# Side-chain swaps in a nanobody against a Sphingomonas hemerythrin domain

The target is the hemerythrin HHE cation binding domain-containing protein from Sphingomonas palmae.

Target sequence: MHDDHDRVHSLVAALRDQLGSDGPACAVTFARLRWSLTSDLLRHMALERLLLSRLQNTRDLRERCDQDERTFREHVARWPACAMQTRWHEYRSEFTAVLRLIEARLQFEQARRLTAAAPVGEVQRRSA

Starting nanobody, numbered sequentially: EVQLVESGGGLVQAGGSLRLSCVASGITISGYSMAWYRQPPGNERDWVATILGSITSYADSVKGRFTVSRDNAKNTLYLQMNSLEPEDTATYYCWDYQRDIWGQGTLVTVSS

A model of the two together, with the target as the first chain:
């Protein structure tokens, strides 16, 4: 669980370093890192969903997991290699937002585990 | 001070349309994941739609009838609701998932 977080965090950081203004810093490295992120992130989300399915009062958290997975899968589907090469600036903008989403999710998961007394939905209503 | 404020709710006949607005202040919503949720009377909140950049997704129950969109210049999130049904009756909330900020909600009542 924590090893998955560290590995995904490292992949996100490495991918951010590859995002040049007119293309990746190294196309071969970027392709490898993208594949690794897709594989590791989807496995991580599947494990998190399984864990949440064994706990009470986690429907909202499971739906958030599903939302993030749908968003990530749609991003991947929109951007095969040829589209990415042809429309790099559009891709870079969207991928930057997707990387931020992944980072926020990992922070959210870690914070929840550290405060594991209440569902996030109840805490959220008080902060609004 | 950070706020999300929903508006545009009200009473509408089945088959009708409404457009909900969620105005953000104290934060910029551009580049962040925003969502619409709804809470039917006496029930838990249900996910409705999510938007991140050009990526949109919808719950099956609203797909084809609802459209989420954003106006970055107005820092506003929208939910266009068409072909409304009585089961769409709920309090609708906007949510900034990444920063964990909820609005106060706007009530939509769909009469048969």
């Amino acid at each position: 669980m924590h090893d998955d977080h560290d590995r995904v965090h490292s992949l996100v950081a490495a991918l951010r370093d590859q995002l040049g203004s007119d293309g990746p810093a190294c196309a071969v490295t970027f392709a490898r890192l993208r594949w690794s992120l897709t594989s590791d992130l989807l496995r991580h989300m599947a494990l998190e969903r399984l864990l949440l399915s064994r706990l009470q009062n986690t429907r909202d958290l499971r739906e958030r997991c599903d939302q993030d997975e749908r968003t990530f899968r749609e991003h991947v589907a929109r951007w095969p290699a040829c589209a990415m090469q042809t429309r790099w600036h559009e891709y870079r903008s969207e991928f930057t937002a997707v990387l931020r989403l992944i980072e926020a999710r990992l922070q959210f998961e870690q914070a929840r585990r550290l405060t594991a007394a209440a569902p996030v939905g109840e805490v959220q209503r008080r902060s609004a | 001070e950070v706020q999300l404020v929903e508006s545009g709710g009200g009473l509408v006949q089945a088959g009708g349309s409404l457009r909900l607005s969620c105005v953000a202040s104290g934060i910029t919503i551009s580049g962040y994941s925003m969502a619409w949720y709804r809470q039917p009377p006496g029930n838990e909140r249900d996910w409705v739609a999510t938007i991140l950049g050009s990526i949109t997704s919808y719950a099956d129950s609203v797909k084809g009838r609802f459209t989420v969109s954003r106006d970055n210049a107005k820092n506003t999130l929208y939910l266009q609701m068409n072909s409304l049904e009585p089961e769409d009756t709920a309090t609708y909330y906007c949510w900034d998932y990444q920063r964990d900020i909820w609005g106060q909600g706007t009530l939509v009542t769909v009469s048969s």

All structures and binding outcomes here are computed predictions, and none comes from an assay.

## 1. Ser33→Asn and Trp95→Ser

In CDR1, Ser33 only grazes the target's Leu101, while Trp95 in CDR3 rests against the target's Arg64. Predicted binding is improved, and this variant becomes the working design.

Asn33 packs on Leu101, and Ser95 makes no lasting contact. The nanobody shifts, gaining contacts from its Trp47 to Glu63, Gln98 to the Leu101 backbone, and Asp100 to Arg64. Removing the bulky indole may allow this reseating, though neither swap is tested alone.

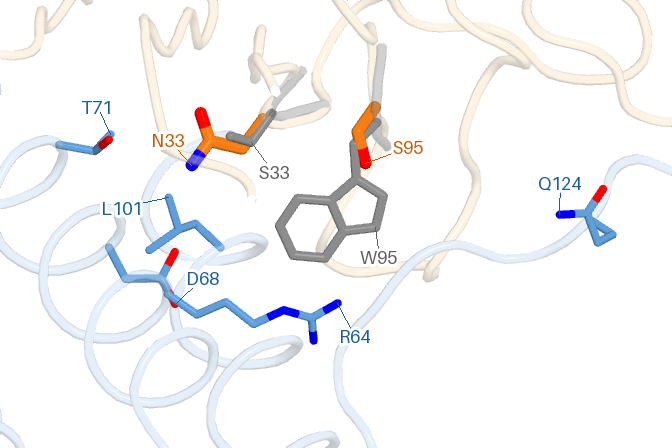
Ser33→Asn and Trp95→Ser near the target's Arg64 and Leu101, with old side chains gray, new ones orange and target residues blue. In every panel, a dashed line is a polar contact in that particular model; the text follows the consensus of the predictions, so the two can differ.

## 2. Tyr32→Trp and Ile55→Gln

Tyr32 in CDR1 leans on the target's Arg100, and Ile55 in CDR2 lies against its Thr71, Glu74, His75 and Glu94. The variant underperforms badly in silico.

No reliable binding mode emerges. Glutamine may fill Ile55's niche poorly, or tryptophan may be too large beside Arg100.

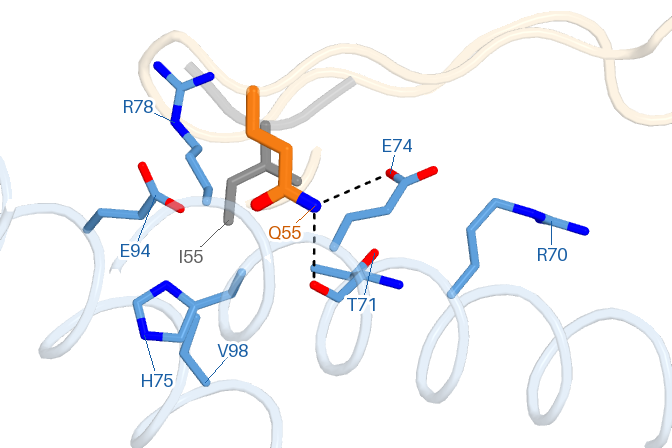
Ile55→Gln among the target's Thr71, Glu74, His75 and Glu94.

## 3. Ile55→Asn and Tyr97→Asn

Ile55 changes again, now with CDR3's Tyr97, which packs on the target's Arg64 and Gln67 and hydrogen-bonds to Asp68 and, through backbone, Arg64. Predicted binding is sharply reduced.

The model cannot place the nanobody with confidence. Both swaps trade substantial packing surface for a small amide, so either could be responsible.

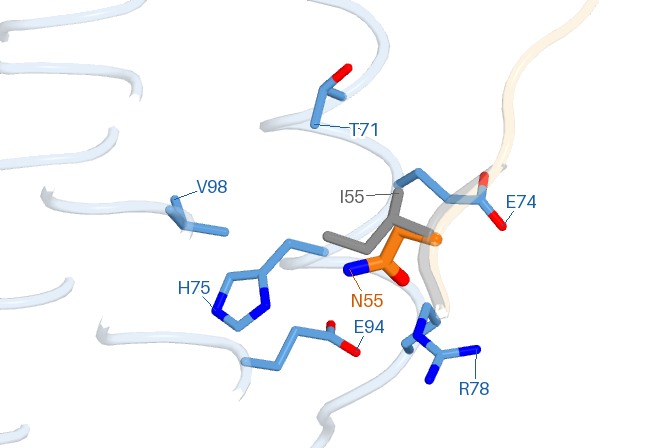
Ile55→Asn overlaid on the working design's pose, near the target's Thr71, Glu74, His75 and Glu94.

## 4. Ser57→Gly and Tyr97→Asn

Ser57 in CDR2 touches the target's Arg70, and Tyr97 spans its Arg64, Gln67 and Asp68. The pair is predicted to be strongly deleterious.

Docking is again uncertain. Asparagine probably cannot match tyrosine's reach, and glycine may loosen CDR2.

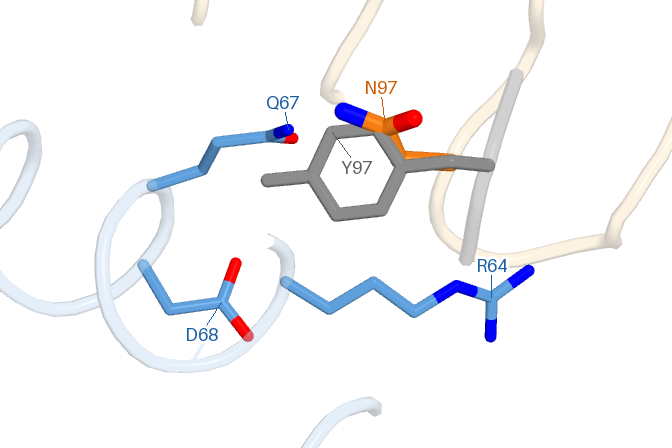
Tyr97→Asn overlaid on the working design's pose, near the target's Arg64, Gln67 and Asp68.

## 5. Leu52→Asn and Tyr97→Trp

Leu52 in CDR2 nestles among the target's Thr71, Ala97, Val98 and Leu101, while Tyr97 bonds to its Asp68. These swaps are predicted to destabilize the complex severely.

There is no trustworthy pose to inspect. An amide should suit Leu52's largely hydrophobic patch poorly, and tryptophan lacks tyrosine's hydroxyl.

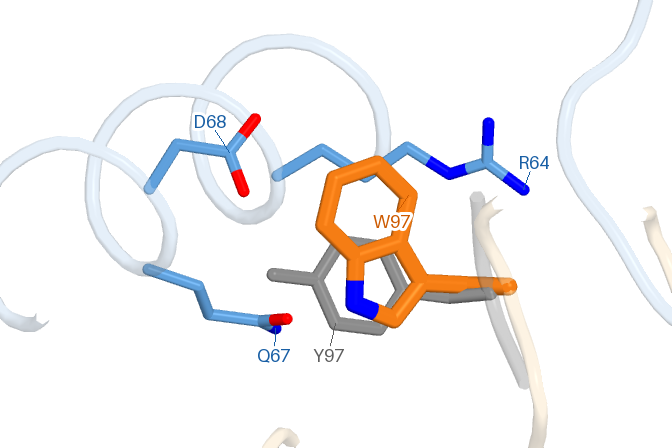
Tyr97→Trp overlaid on the working design's pose, beside the target's Arg64, Gln67 and Asp68.

## 6. Asp100→Leu and Ile101→Trp

In CDR3, Asp100 forms a salt bridge with the target's Arg64, and Ile101 has no persistent partner. In silico, the variant falls far behind the working design.

Its placement is unresolved. Leucine cannot pair with arginine's charge, and the added tryptophan might disturb the loop.

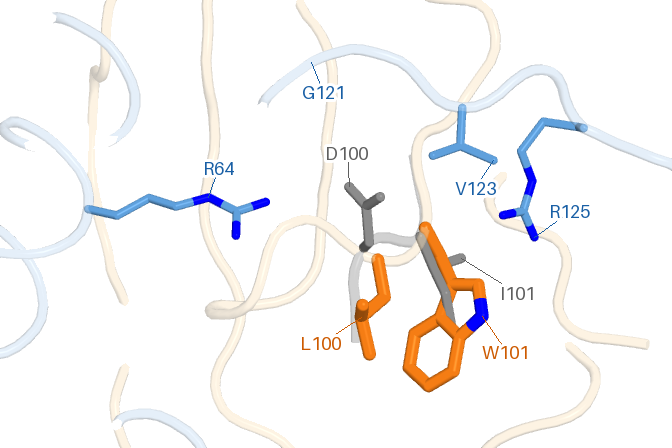
Asp100→Leu and Ile101→Trp overlaid on the working design's pose, with the target's Arg64, Val123 and Arg125.

## 7. Gly31→His and Asp100→Phe

Gly31 in CDR1 hydrogen-bonds through its backbone to the target's Arg100, and the nanobody's Asp100 pairs with Arg64. Predicted binding drops steeply.

No convincing complex forms. Beyond the lost charge, histidine may disfavor a backbone shape that glycine permits.

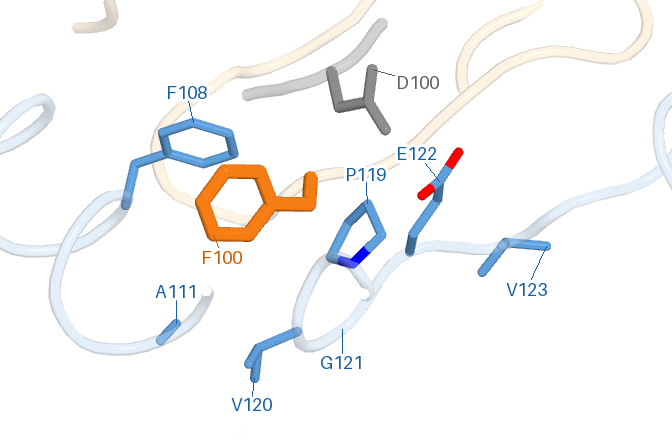
Asp100→Phe with the target's Phe108, Ala111 and Pro119 to Val123.

## 8. Asn33→Tyr and Asp100→Leu

Asn33 sits against the target's Leu101, and Asp100 against its Arg64. This combination is predicted to be highly deleterious.

The pose is unreliable, as in each variant so far with a hydrophobic replacement for Asp100. That casts suspicion on this swap, although tyrosine's bulk may contribute.

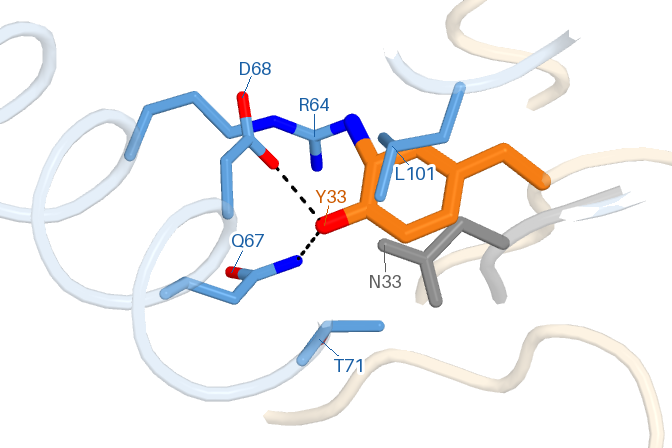
Asn33→Tyr near the target's Gln67, Asp68, Thr71 and Leu101.

## 9. Asn33→Phe and Tyr97→Glu

Asn33 contacts the target's Leu101, and Tyr97 its Arg64, Gln67 and Asp68. The variant underperforms by a wide margin in silico.

The model settles on no clear arrangement. Glutamate would bring negative charge near Asp68, and phenylalanine could crowd the interface.

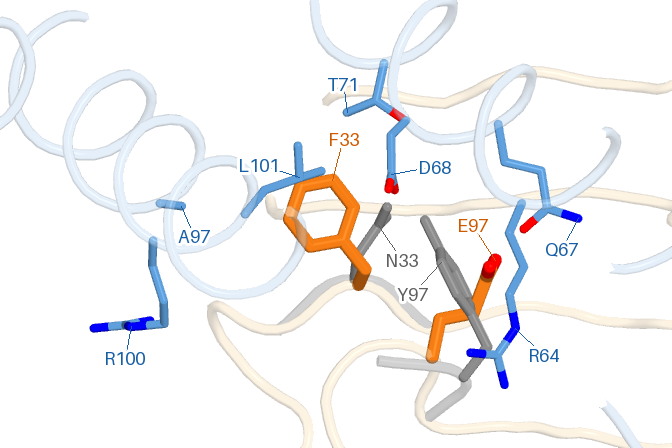
Asn33→Phe and Tyr97→Glu overlaid on the working design's pose, near the target's Arg64, Asp68 and Leu101.

## 10. Gly53→Val and Ser54→Arg

In CDR2, Gly53 has no regular contact, and Ser54 just brushes the target's Arg78 and Glu94. The swaps are predicted to stabilize the complex, and both enter the working design.

Val53 packs on Glu94, and Arg54 reaches the target's Glu90 to form a salt bridge. Added surface and complementary charge plausibly help at this acidic edge. The nanobody's Asp100 loses its bridge to Arg64, so that pairing appears dispensable here.

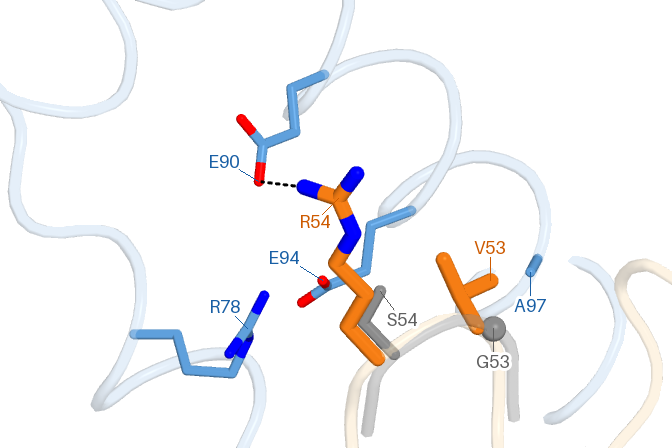
Gly53→Val and Ser54→Arg with the target's Arg78, Glu90, Glu94 and Ala97.

## 11. Tyr32→Leu and Gln98→Thr

Tyr32 rests on the target's Arg100, while CDR3's Gln98 packs on its Ala104 and hydrogen-bonds to its Leu101 backbone. Predicted binding is reduced.

Leu32 holds no stable contact, and Thr98 merely skims Arg64 and Ala104. Both replacements seem too short, and leucine offers arginine no aromatic face.

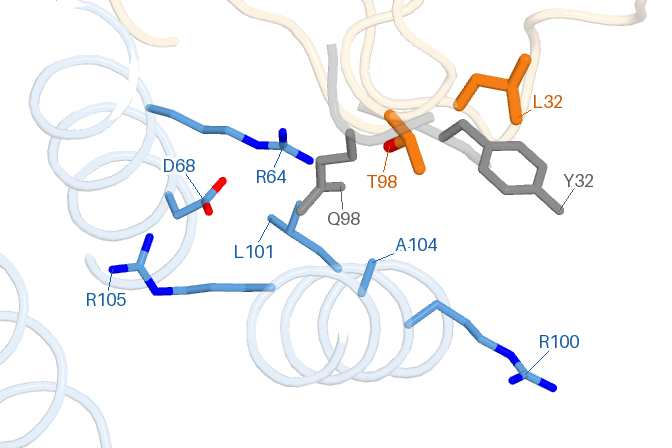
Tyr32→Leu and Gln98→Thr near the target's Arg100, Leu101 and Ala104.

## 12. Asn33→Thr and Leu52→Ile

Both original residues touch the target's Leu101, and Leu52 also meets its Thr71, Ala97 and Val98. The variant underperforms in silico.

Thr33 retains Leu101, but Ile52 keeps only Ala97, and the nanobody's Gln98 loses its hydrogen bond. Isoleucine branches closer to the backbone than leucine, which likely spoils the fit despite similar hydrophobicity.

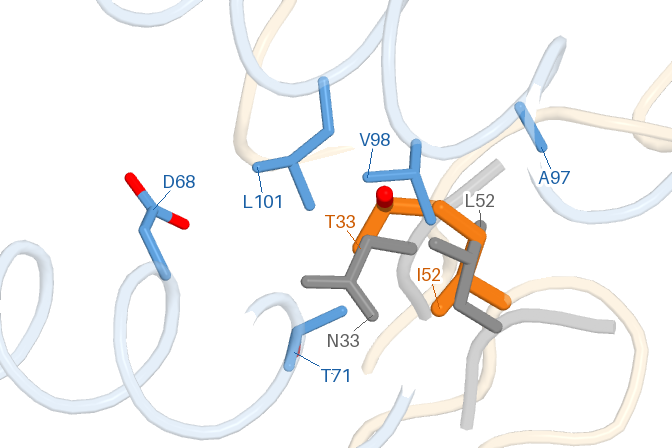
Asn33→Thr and Leu52→Ile near the target's Thr71, Ala97, Val98 and Leu101.

## 13. Leu52→Ile and Ser57→Gly

Leu52 covers the patch around the target's Val98, and Ser57 contacts its Arg70. Together, the swaps are predicted to destabilize the complex greatly.

No dependable pose remains. Ile52 still docked in variant 12, so Gly57 may add to the damage, though position 33 also differs.

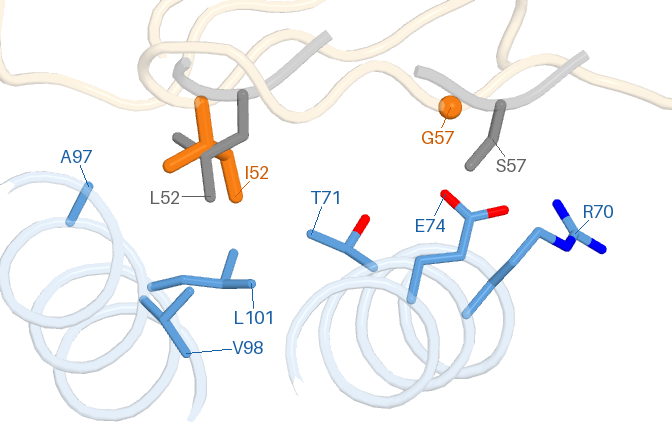
Leu52→Ile and Ser57→Gly near the target's Arg70, Thr71 and Val98.

## 14. Ser57→His and Tyr97→Phe

Ser57 lies against the target's Arg70, and Tyr97 engages its Arg64, Gln67 and Asp68. The change is predicted to be deleterious.

His57 keeps Arg70 and adds packing and hydrogen bonds with Thr71. However, Phe97 retains only its packing on Arg64, while the framework's Tyr37 loses its bond to Gln67 and Trp47 leaves Arg70. Losing the hydroxyl that likely anchors Asp68 may outweigh histidine's gains.

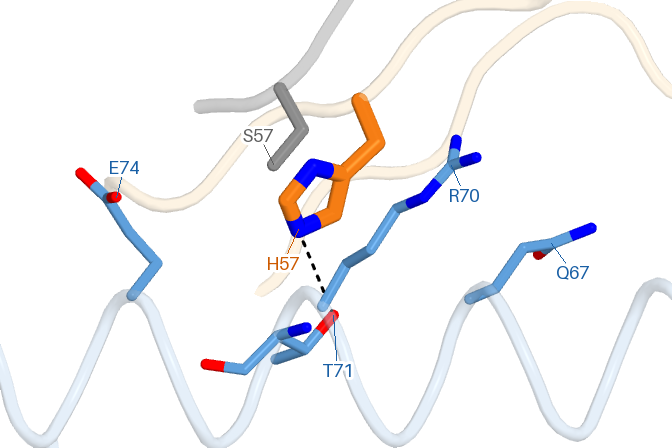
Ser57→His beside the target's Gln67, Arg70, Thr71 and Glu74.

## 15. Asn33→Tyr and Val53→Lys

Asn33 packs on the target's Leu101, and Val53 on its Glu94. Predicted binding falls below that of the working design.

Tyr33 adds hydrogen bonds to Thr71 and the Gln67 backbone, and Lys53 bonds to the target's Ser93 while packing on Glu94 and Ala97. The nanobody's Gln98 loses its bond to Leu101. These otherwise richer contacts do not readily explain the result.

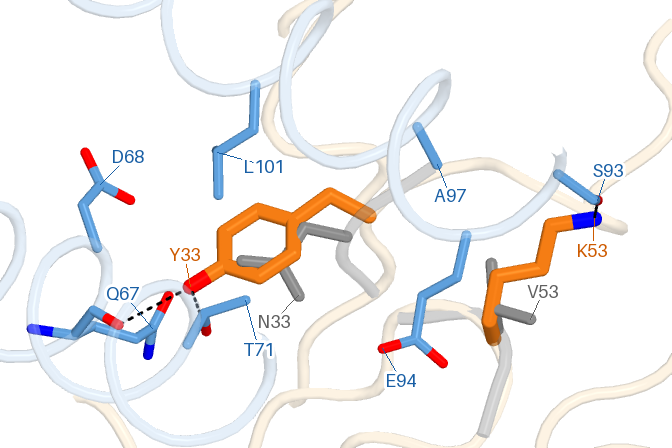
Asn33→Tyr and Val53→Lys near the target's Gln67, Thr71, Ser93 and Glu94.

## 16. Thr28→Asp and Asn33→Ser

Thr28 in CDR1 makes no sustained contact, and Asn33, here returning to its starting identity, packs on the target's Leu101. The variant outperforms the working design in silico and replaces it.

Asp28 also stays clear of the target, and Ser33 touches Leu101 only lightly, so direct contacts leave the gain unexplained. The reversion does hint that Trp95→Ser mattered more in variant 1.

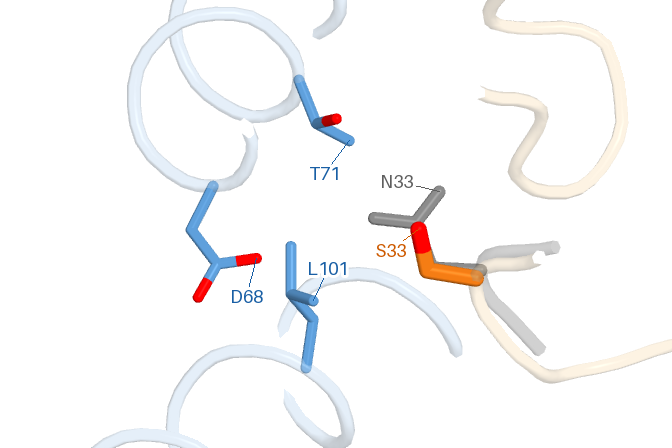
Asn33→Ser near the target's Asp68, Thr71 and Leu101.

## What the predictions favor

Variant 16 is the best overall, with a confidently modelled interface and much better predicted binding than the start. It carries Thr28→Asp, Gly53→Val, Ser54→Arg and Trp95→Ser.

Final sequence: EVQLVESGGGLVQAGGSLRLSCVASGIDISGYSMAWYRQPPGNERDWVATILVRITSYADSVKGRFTVSRDNAKNTLYLQMNSLEPEDTATYYCSDYQRDIWGQGTLVTVSS

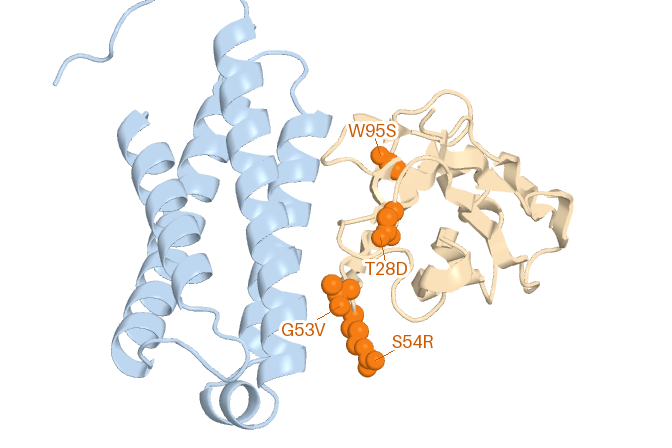
The final complex, with the target pale blue, the nanobody pale orange and side chains that differ from the start as orange spheres.

Because swaps came in pairs, individual preferences are inferences. On this helical surface, the predictions favor leucine at nanobody position 52 for the patch around the target's Val98, isoleucine at 55 beside His75, and tyrosine at 97 to pack on Arg64 and bond to Asp68. Gly31 and Tyr32 hold the target's Arg100, Gln98 reaches Leu101 and Ala104, and Asp100 again pairs with Arg64 in the final model.

The nanobody's framework contributes too. Acidic Glu44 and Asp46 pair with the target's Arg59, while aromatic Tyr37 and Trp47 cover Gln67.

Small serines suit nanobody positions 33 and 95. Val53 and Arg54 are favored as a pair, although their contacts do not persist in the final model. The predictions argue against amides at 52 or 55, isoleucine at 52, glycine at 57, aromatics at 33, hydrophobic residues at 100, and replacing Tyr97.